Researcher: Which surface of TraD, the conjugal transfer protein from Fusobacterium, does this minibinder cover?

The target sequence is MGSLEKINDKIHKLKYNISLLRSRKKAQEKSESKKKRIERARKLLRLGILFEMTSTDIYSTELIIGYLLELKEKKIYEIGALKYYGNKILIENSIEKHDQREVIFLDTDEKKRRNHKLISFGALFEMTLTDTFSIAVLISYLENLHSLNDKEFDSYQENGEEYLKNRRKKNGE

The starting binder is MSDVEKTLQDMREDGVEILETKTRDDPPDDEPNAEITFRWKGPKLKLYLFAKDGKITQFEAEELPED

This is the structural model for those sequences.
Amino acid sequence: MGSLEKINDKIHKLKYNISLLRSRKKAQEKSESKKKRIERARKLLRLGILFEMTSTDIYSTELIIGYLLELKEKKIYEIGALKYYGNKILIENSIEKHDQREVIFLDTDEKKRRNHKLISFGALFEMTLTDTFSIAVLISYLENLHSLNDKEFDSYQENGEEYLKNRRKKNGE
Amino acid sequence: MSDVEKTLQDMREDGVEILETKTRDDPPDDEPNAEITFRWKGPKLKLYLFAKDGKITQFEAEELPED
Repeated sequence: MGSLEKINDKIHKLKYNISLLRSRKKAQEKSESKKKRIERARKLLRLGILFEMTSTDIYSTELIIGYLLELKEKKIYEIGALKYYGNKILIENSIEKHDQREVIFLDTDEKKRRNHKLISFGALFEMTLTDTFSIAVLISYLENLHSLNDKEFDSYQENGEEYLKNRRKKNGE
Repeated sequence: MSDVEKTLQDMREDGVEILETKTRDDPPDDEPNAEITFRWKGPKLKLYLFAKDGKITQFEAEELPED
């Protein structure tokens, strides 16, 4: 009789300990998920800044998507050249910031809008799977948007529109 | 075909002006397998290709003086 009661007490303690361990595991998984979301947002913000640096944040989402999709089709010598030119752009931008110090006061709402805009632009690199290219390659490729002729502009616009249409069908169906 | 050979073929097919090519079959790890001097819509560039088992693992480019 005492032996059976001791066994039952042991079972009860084990069940309690299992429940506690499960609760701790769930809390750890939630914390890790939050850290990943923050890290992704920071990555996207850094990528989105490239659009401000090149003044290419004026172009439509469709155009940018269609243009970025073509980057994956570039050959090694083309990527090499883009990397060289991108490093030049990065050096020049660093020099300009040093020589053109200015103080700009932004309110909290302006900061929120800017960050949301930058994250949205940065997400375009993820969507097109071009976020793996170096910053030098990406910045020079974006800069070349300003040099597109009307036919190239229309072609990339159509490609981007088709990509988004197909993605909407895949996600909705 | 190796990635180096494919790169040279792509450049020829695209009409890239190849000025000089140097290749090495089995260089030390800190030396490129190919150095390609070329011009395409701009200044003279030198492309350095590093390969392992026929696949490019790293590449760099630099501008060369016109003279």

Modeller: It covers a mostly helical stretch from Lys75 to Tyr85. Residues in that range are always the target's, and lower numbers are the binder's. The binder's first helix meets Lys75 and Tyr77, while its third and fourth strands lie along the target helix from Ile76 to Tyr84. The structures are computed rather than measured, so every effect on binding is a prediction.

Researcher: The starting design is our template, the best so far. The first trial is Leu45Asp + Ile56Val + Glu60Gln. Leu45 rests on Ala81 and Tyr84, Ile56 touches Ile76, and Glu60 forms a salt bridge with Lys83. What happens?

Modeller: The combination is predicted to impair binding, and the binder cannot be placed reliably. A charge against a nonpolar patch or the loss of Glu60's charge could contribute, but the effects cannot be separated.

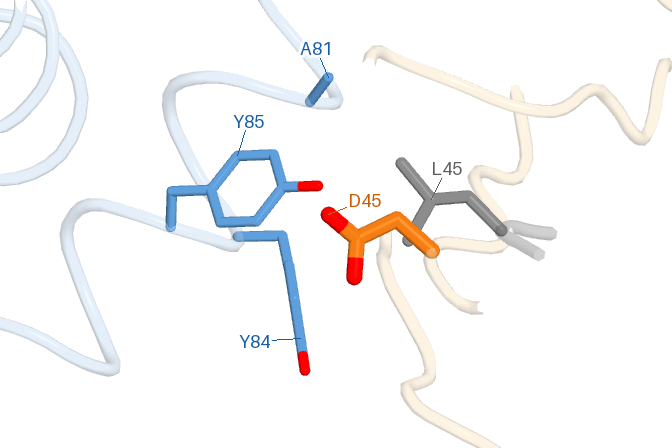
Leu45Asp, overlaid on the template's pose, with the old side chain gray, the new one orange, and target Ala81, Tyr84 and Tyr85 blue. The close-ups each come from a single predicted structure, whose polar contacts are dashed; the description keeps to bonds found in a majority of the models.

Researcher: What about Phe59Leu? Phe59, on the fourth strand, contacts Ile76, Ile79 and Gly80.

Modeller: It is expected to enhance affinity greatly, and joins the template. Leu59 keeps those contacts and adds a backbone hydrogen bond to Lys83. Ile76 loses Ile56 but gains Asp3 and Thr7. The smaller side chain may let the binder settle more comfortably.

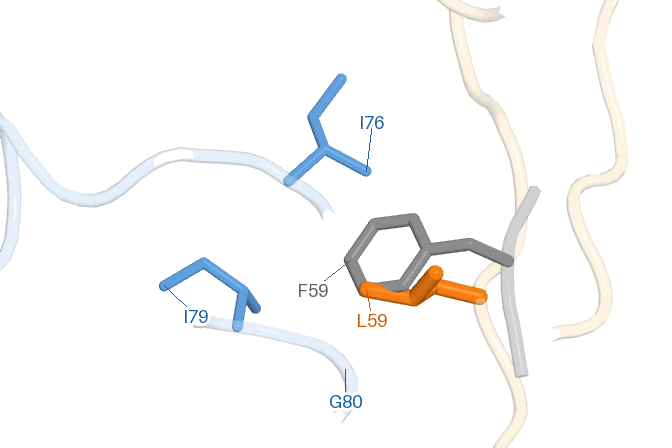
Phe59Leu beside target Ile76, Ile79 and Gly80.

Researcher: Next is Asp14Asn + Leu49Pro + Glu60Asp. Asp14 makes a salt bridge with Lys75 and a hydrogen bond to Tyr77, Leu49 grazes Ile76, and Glu60 pairs with Lys83.

Modeller: These are predicted to impair binding severely. Asp60 keeps its salt bridge, but Asn14 only brushes Tyr77, and Asp10 pairs with Lys75 instead. Losing Asp14's interactions may be costly, as may proline, which disrupts a strand's hydrogen bonding.

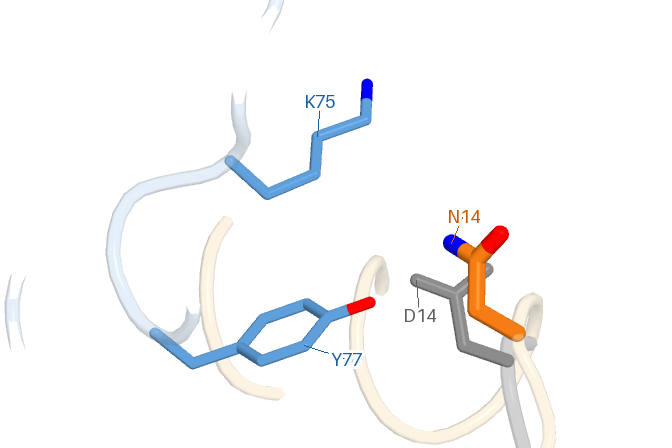
Asp14Asn beside target Lys75 and Tyr77.

Researcher: And Leu45Lys, replacing the third-strand leucine that lies on Ala81 and Tyr84?

Modeller: Lysine is expected to reduce affinity. It retains both contacts and even reaches Tyr85, so the likely cost is holding a charge partly away from water.

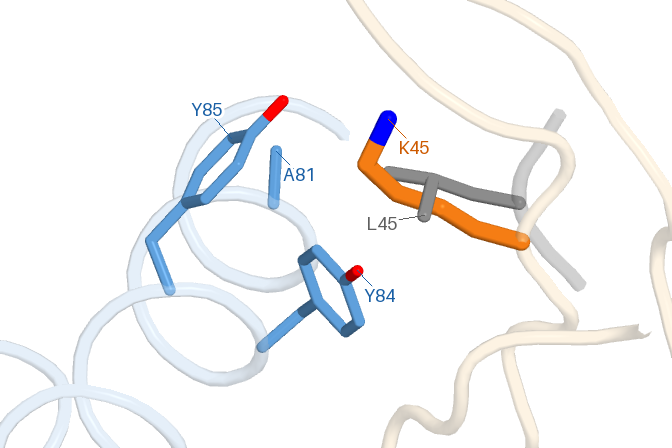
Leu45Lys with target Ala81, Tyr84 and Tyr85.

Researcher: How does Asp10Arg + Trp40Phe + Ala61Leu fare? Asp10 touches Lys75, Trp40 lies against Tyr77 and Glu78, and Ala61 faces Gly80.

Modeller: Together they are predicted to impair binding greatly, and no dependable arrangement emerges. Arginine might repel Lys75, and leucine might crowd Gly80, but this trial isolates neither.

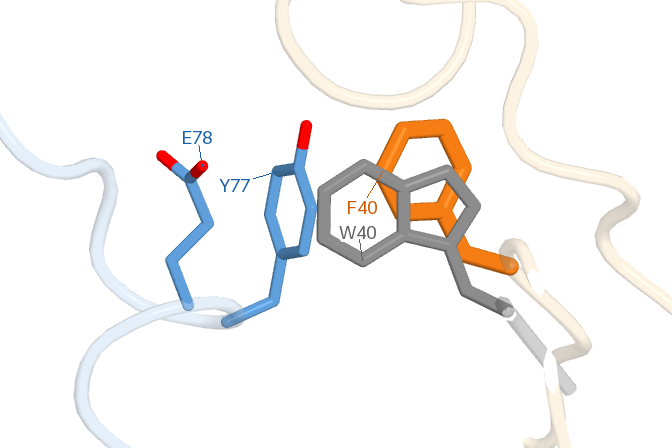
Trp40Phe with target Tyr77 and Glu78.

Researcher: What does Trp40Phe do alone, at that loop position next to Tyr77 and Glu78?

Modeller: Predicted binding is about unchanged, so the template keeps tryptophan. Phe40 meets Tyr77, Ala81 and Tyr85, suggesting that a smaller ring suffices and that the previous loss involved the other mutations.

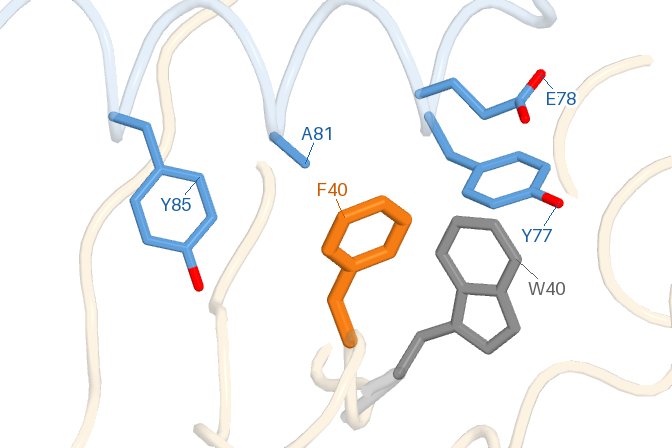
Trp40Phe among target Tyr77, Glu78, Ala81 and Tyr85.

Researcher: Consider Leu59Val. Leu59 contacts Ile76, Ile79 and Gly80, with a backbone hydrogen bond to Lys83.

Modeller: Affinity is expected to hold steady, and leucine stays. Valine keeps Ile76 and the hydrogen bond but gives up Ile79 and Gly80. A compact nonpolar side chain may matter more here than touching every neighbor.

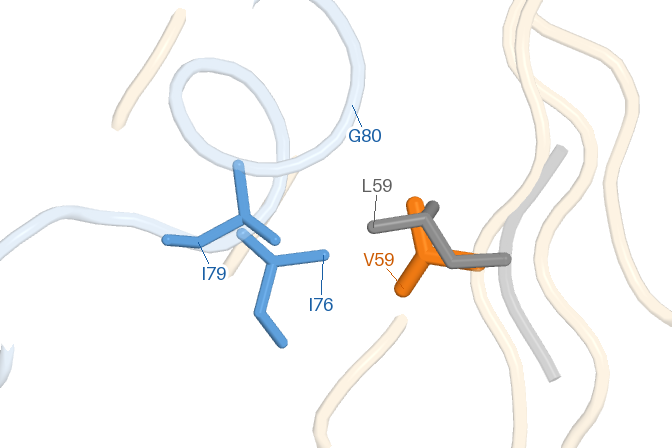
Leu59Val near target Ile76, Ile79 and Gly80.

Researcher: And Trp40Pro, again replacing the ring against Tyr77 and Glu78?

Modeller: This one is predicted to impair binding. Pro40 merely skims Tyr85, and Ala61 loses Gly80. Since phenylalanine is tolerated, the position probably needs a sizable side chain against Tyr77, though proline may also reshape the loop.

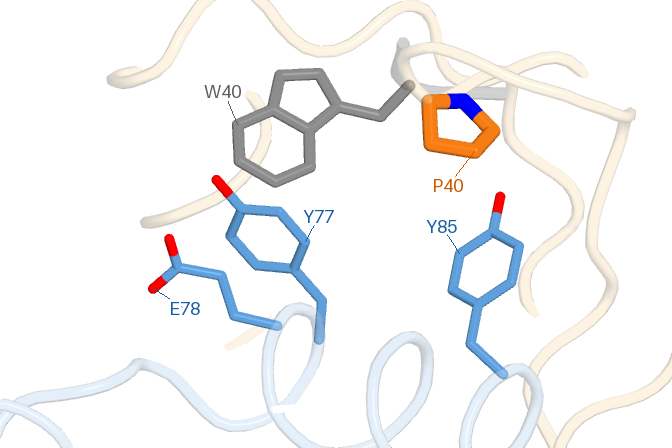
Trp40Pro with target Tyr77, Glu78 and Tyr85.

Researcher: What about Leu45Trp, where leucine covers Ala81 and Tyr84?

Modeller: Tryptophan is predicted to improve binding and enters the template. It keeps both contacts and adds Tyr85, while Phe38 now meets Tyr77. Lysine also reaches Tyr85, so the benefit probably comes from laying a broad, uncharged ring against the tyrosines.

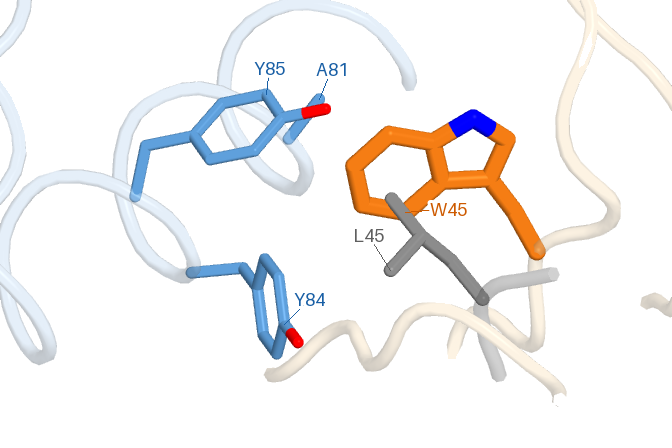
Leu45Trp with target Ala81, Tyr84 and Tyr85.

Researcher: Next is Thr7Val + Met11Lys + Leu59Phe. Thr7 touches Ile76, Met11 touches Tyr77, and Leu59 now meets Ile76 and Ile79, besides its bond to Lys83.

Modeller: The set is expected to reduce affinity sharply. The binder shifts, Lys11 has no lasting contact, and Asp14 loses Lys75 and Tyr77, although Val7 reaches Tyr77. A charge replacing methionine and the return of bulky phenylalanine are both plausible causes.

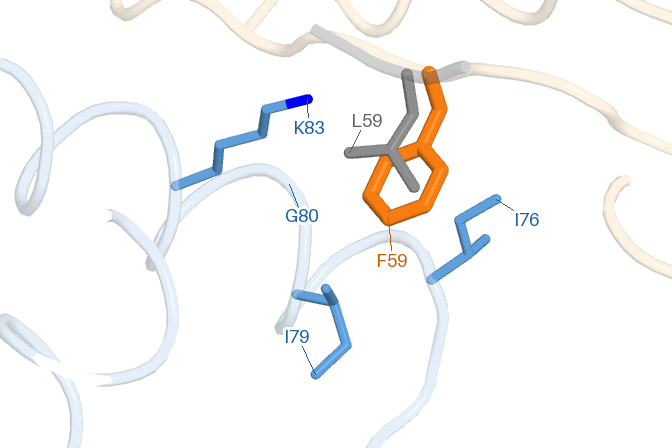
Leu59Phe with target Ile76, Ile79, Gly80 and Lys83.

Researcher: And Asp10Tyr + Met11Val + Glu63Val? The old residues touch Lys75, Tyr77 and Tyr84, respectively.

Modeller: They are predicted to impair binding substantially. Val63 still meets Tyr84, but Tyr10 finds no stable partner and Val11 hardly reaches Tyr77. Weaker packing along the first helix is a likely explanation.

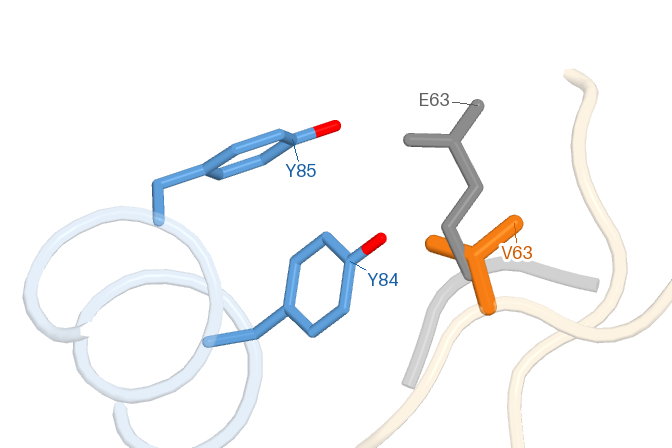
Glu63Val beside target Tyr84 and Tyr85.

Researcher: What of Asp30Ser, at a loop position with no consistent target contact?

Modeller: No real change in affinity is expected, and the template stands. Serine makes no lasting contact either, which probably explains it.

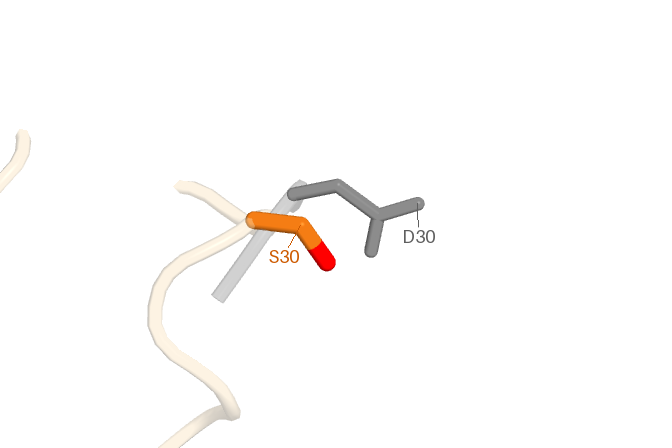
Asp30Ser, with no target residue near enough to show.

Researcher: Take Arg24Lys + Trp45Leu + Leu59Phe. Arg24 has no regular target partner, Trp45 covers Ala81, Tyr84 and Tyr85, and Leu59 engages Ile76, Ile79 and Lys83.

Modeller: This is expected to reduce affinity greatly. Leu45 falls short of Tyr85, and Phe59 lacks the backbone bond to Lys83. Undoing both adopted mutations probably matters more than the conservative change at position 24.

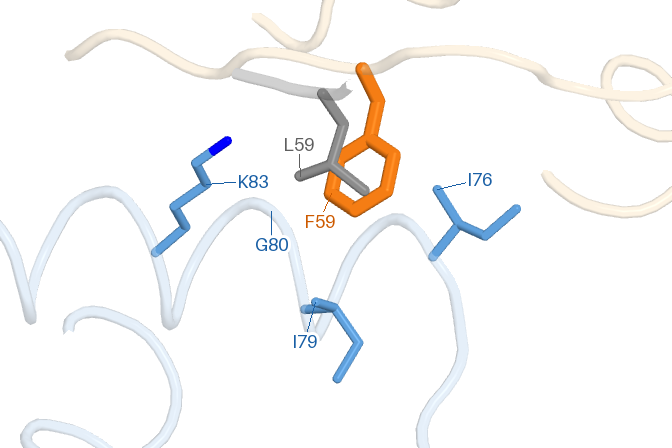
Leu59Phe near target Ile76, Ile79, Gly80 and Lys83.

Researcher: How about Asp26Asn + Ile56Met + Glu63Ile? Asp26 has no sustained target contact, Ile56 touches Ile76, and Glu63 lies on Tyr84.

Modeller: The trio is predicted to improve binding, and all three enter the template. Asn26 remains unengaged, Met56 keeps Ile76, and Ile63 spans Tyr84 and Tyr85. A nonpolar side chain may suit those rings better than glutamate, but no single mutation can take the credit.

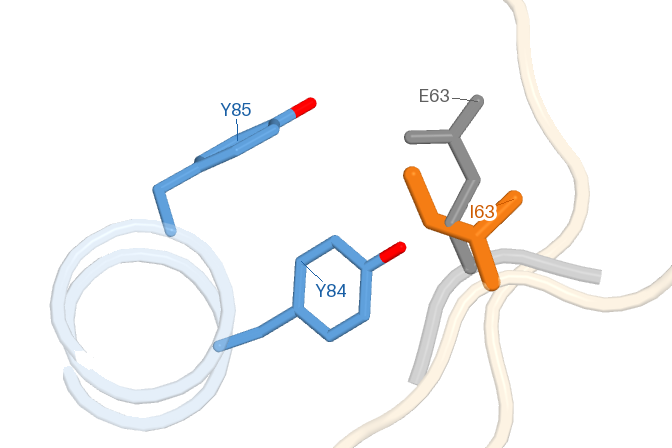
Glu63Ile beside target Tyr84 and Tyr85.

Researcher: What does Ala61Asp do? Ala61 sits on the fourth strand against Gly80.

Modeller: It is predicted to impair binding severely. Asp61 keeps Gly80 and gains a hydrogen bond to Ala81's backbone, but that probably cannot repay burying a carboxylate in so tight a space.

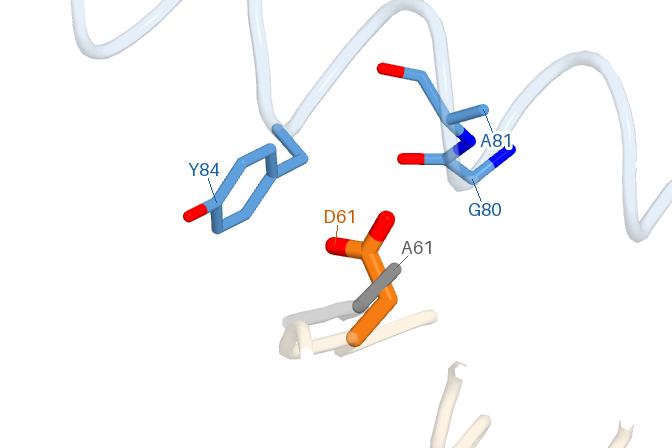
Ala61Asp with target Gly80, Ala81 and Tyr84.

Researcher: And Ala61Phe, at the same contact with Gly80?

Modeller: Phenylalanine is also expected to reduce affinity greatly. It touches Tyr77, Gly80 and Ala81, but Leu47 loses Tyr77, Leu59 loses Ile79, and Glu60's salt bridge breaks. The ring probably wedges the surfaces apart. With both charged and nonpolar replacements disfavored, small size seems essential.

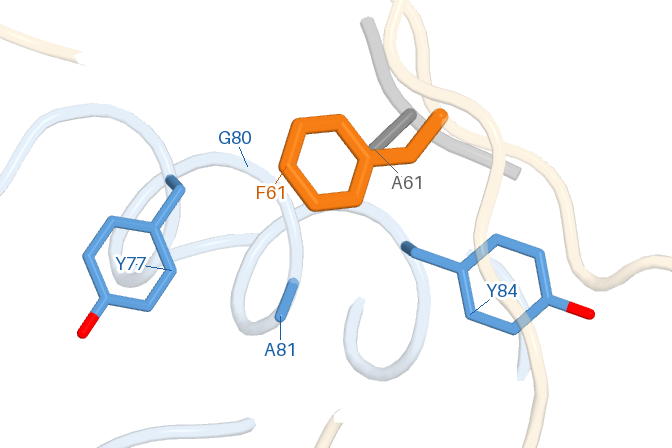
Ala61Phe with target Tyr77, Gly80, Ala81 and Tyr84.

Researcher: Consider Asp3Asn, in the first helix, where Asp3 touches Ile76.

Modeller: Predicted affinity stays much the same, so aspartate remains. Asn3 also touches Ile76, suggesting that the charge matters little.

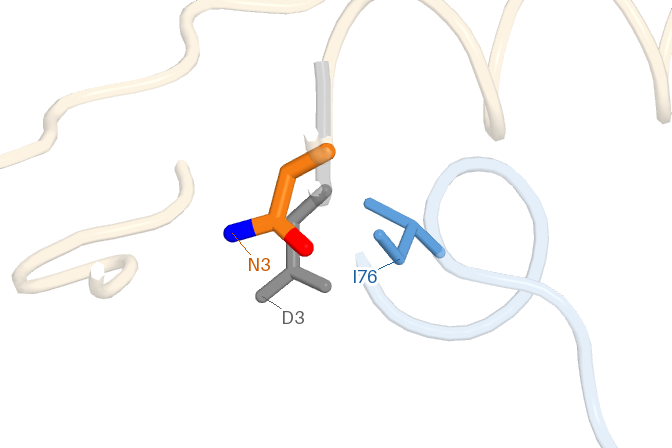
Asp3Asn beside target Ile76.

Researcher: What about Asp10Ala + Leu59Met + Ile63Val? Asp10 touches Lys75, Leu59 engages Ile76, Ile79, Gly80 and Lys83, and Ile63 covers Tyr84 and Tyr85.

Modeller: These mutations are predicted to impair binding. Ala10 and Met59 keep their partners, but Val63 loses Tyr85, and Asp14 comes near the similarly charged Glu78. Lost packing and repulsion may both contribute.

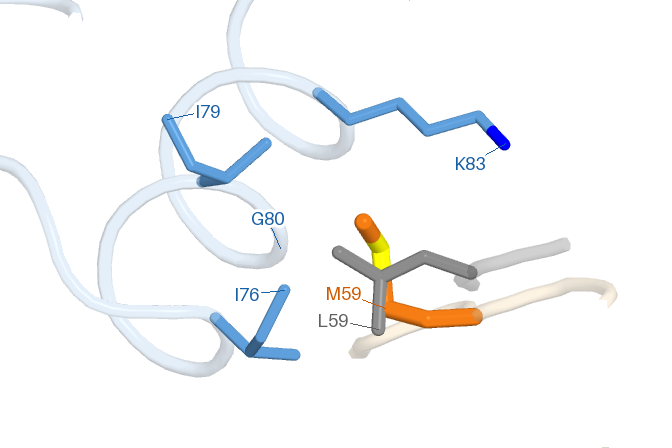
Leu59Met with target Ile76, Ile79, Gly80 and Lys83.

Researcher: Which design is best overall?

Modeller: The one carrying Asp26Asn + Leu45Trp + Ile56Met + Phe59Leu + Glu63Ile. Together these are expected to enhance affinity greatly over the start, and the interface is modelled with confidence.

Its sequence is MSDVEKTLQDMREDGVEILETKTRDNPPDDEPNAEITFRWKGPKWKLYLFAKDGKMTQLEAEILPED

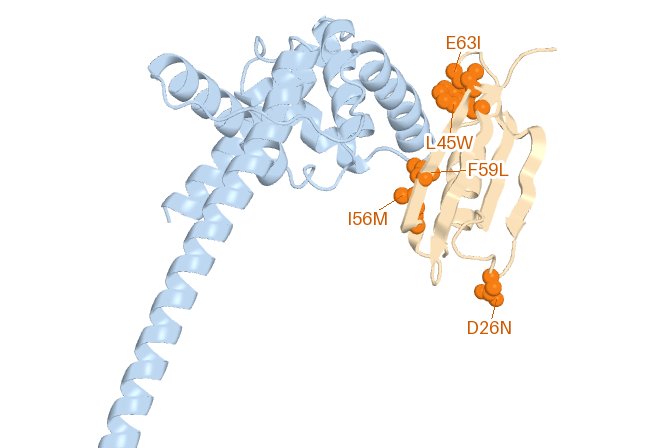
The final complex, with the target pale blue, the binder pale orange, and side chains that differ from the start as orange spheres.

Researcher: So what does this target want from a binder?

Modeller: The predictions favor nonpolar side chains sized to the helix surface. Over Ala81, Tyr84 and Tyr85, that means tryptophan at position 45. Opposite Gly80, it means a small alanine at 61, and beside Ile76, leucine or valine at 59. Met56 and Ile63 fit the pattern, though they are favored only as part of a combination.

Around Tyr77, the favored designs keep an aromatic ring at 40, along with Met11 and Leu47. They also pair Asp14 with Lys75 and Glu60 with Lys83, although no trial isolates those salt bridges.

The predictions argue against charge at 45 or 61, phenylalanine at 59 or 61, and proline at 40. Extra contacts appear to help only when the side chain's size and chemistry suit the site.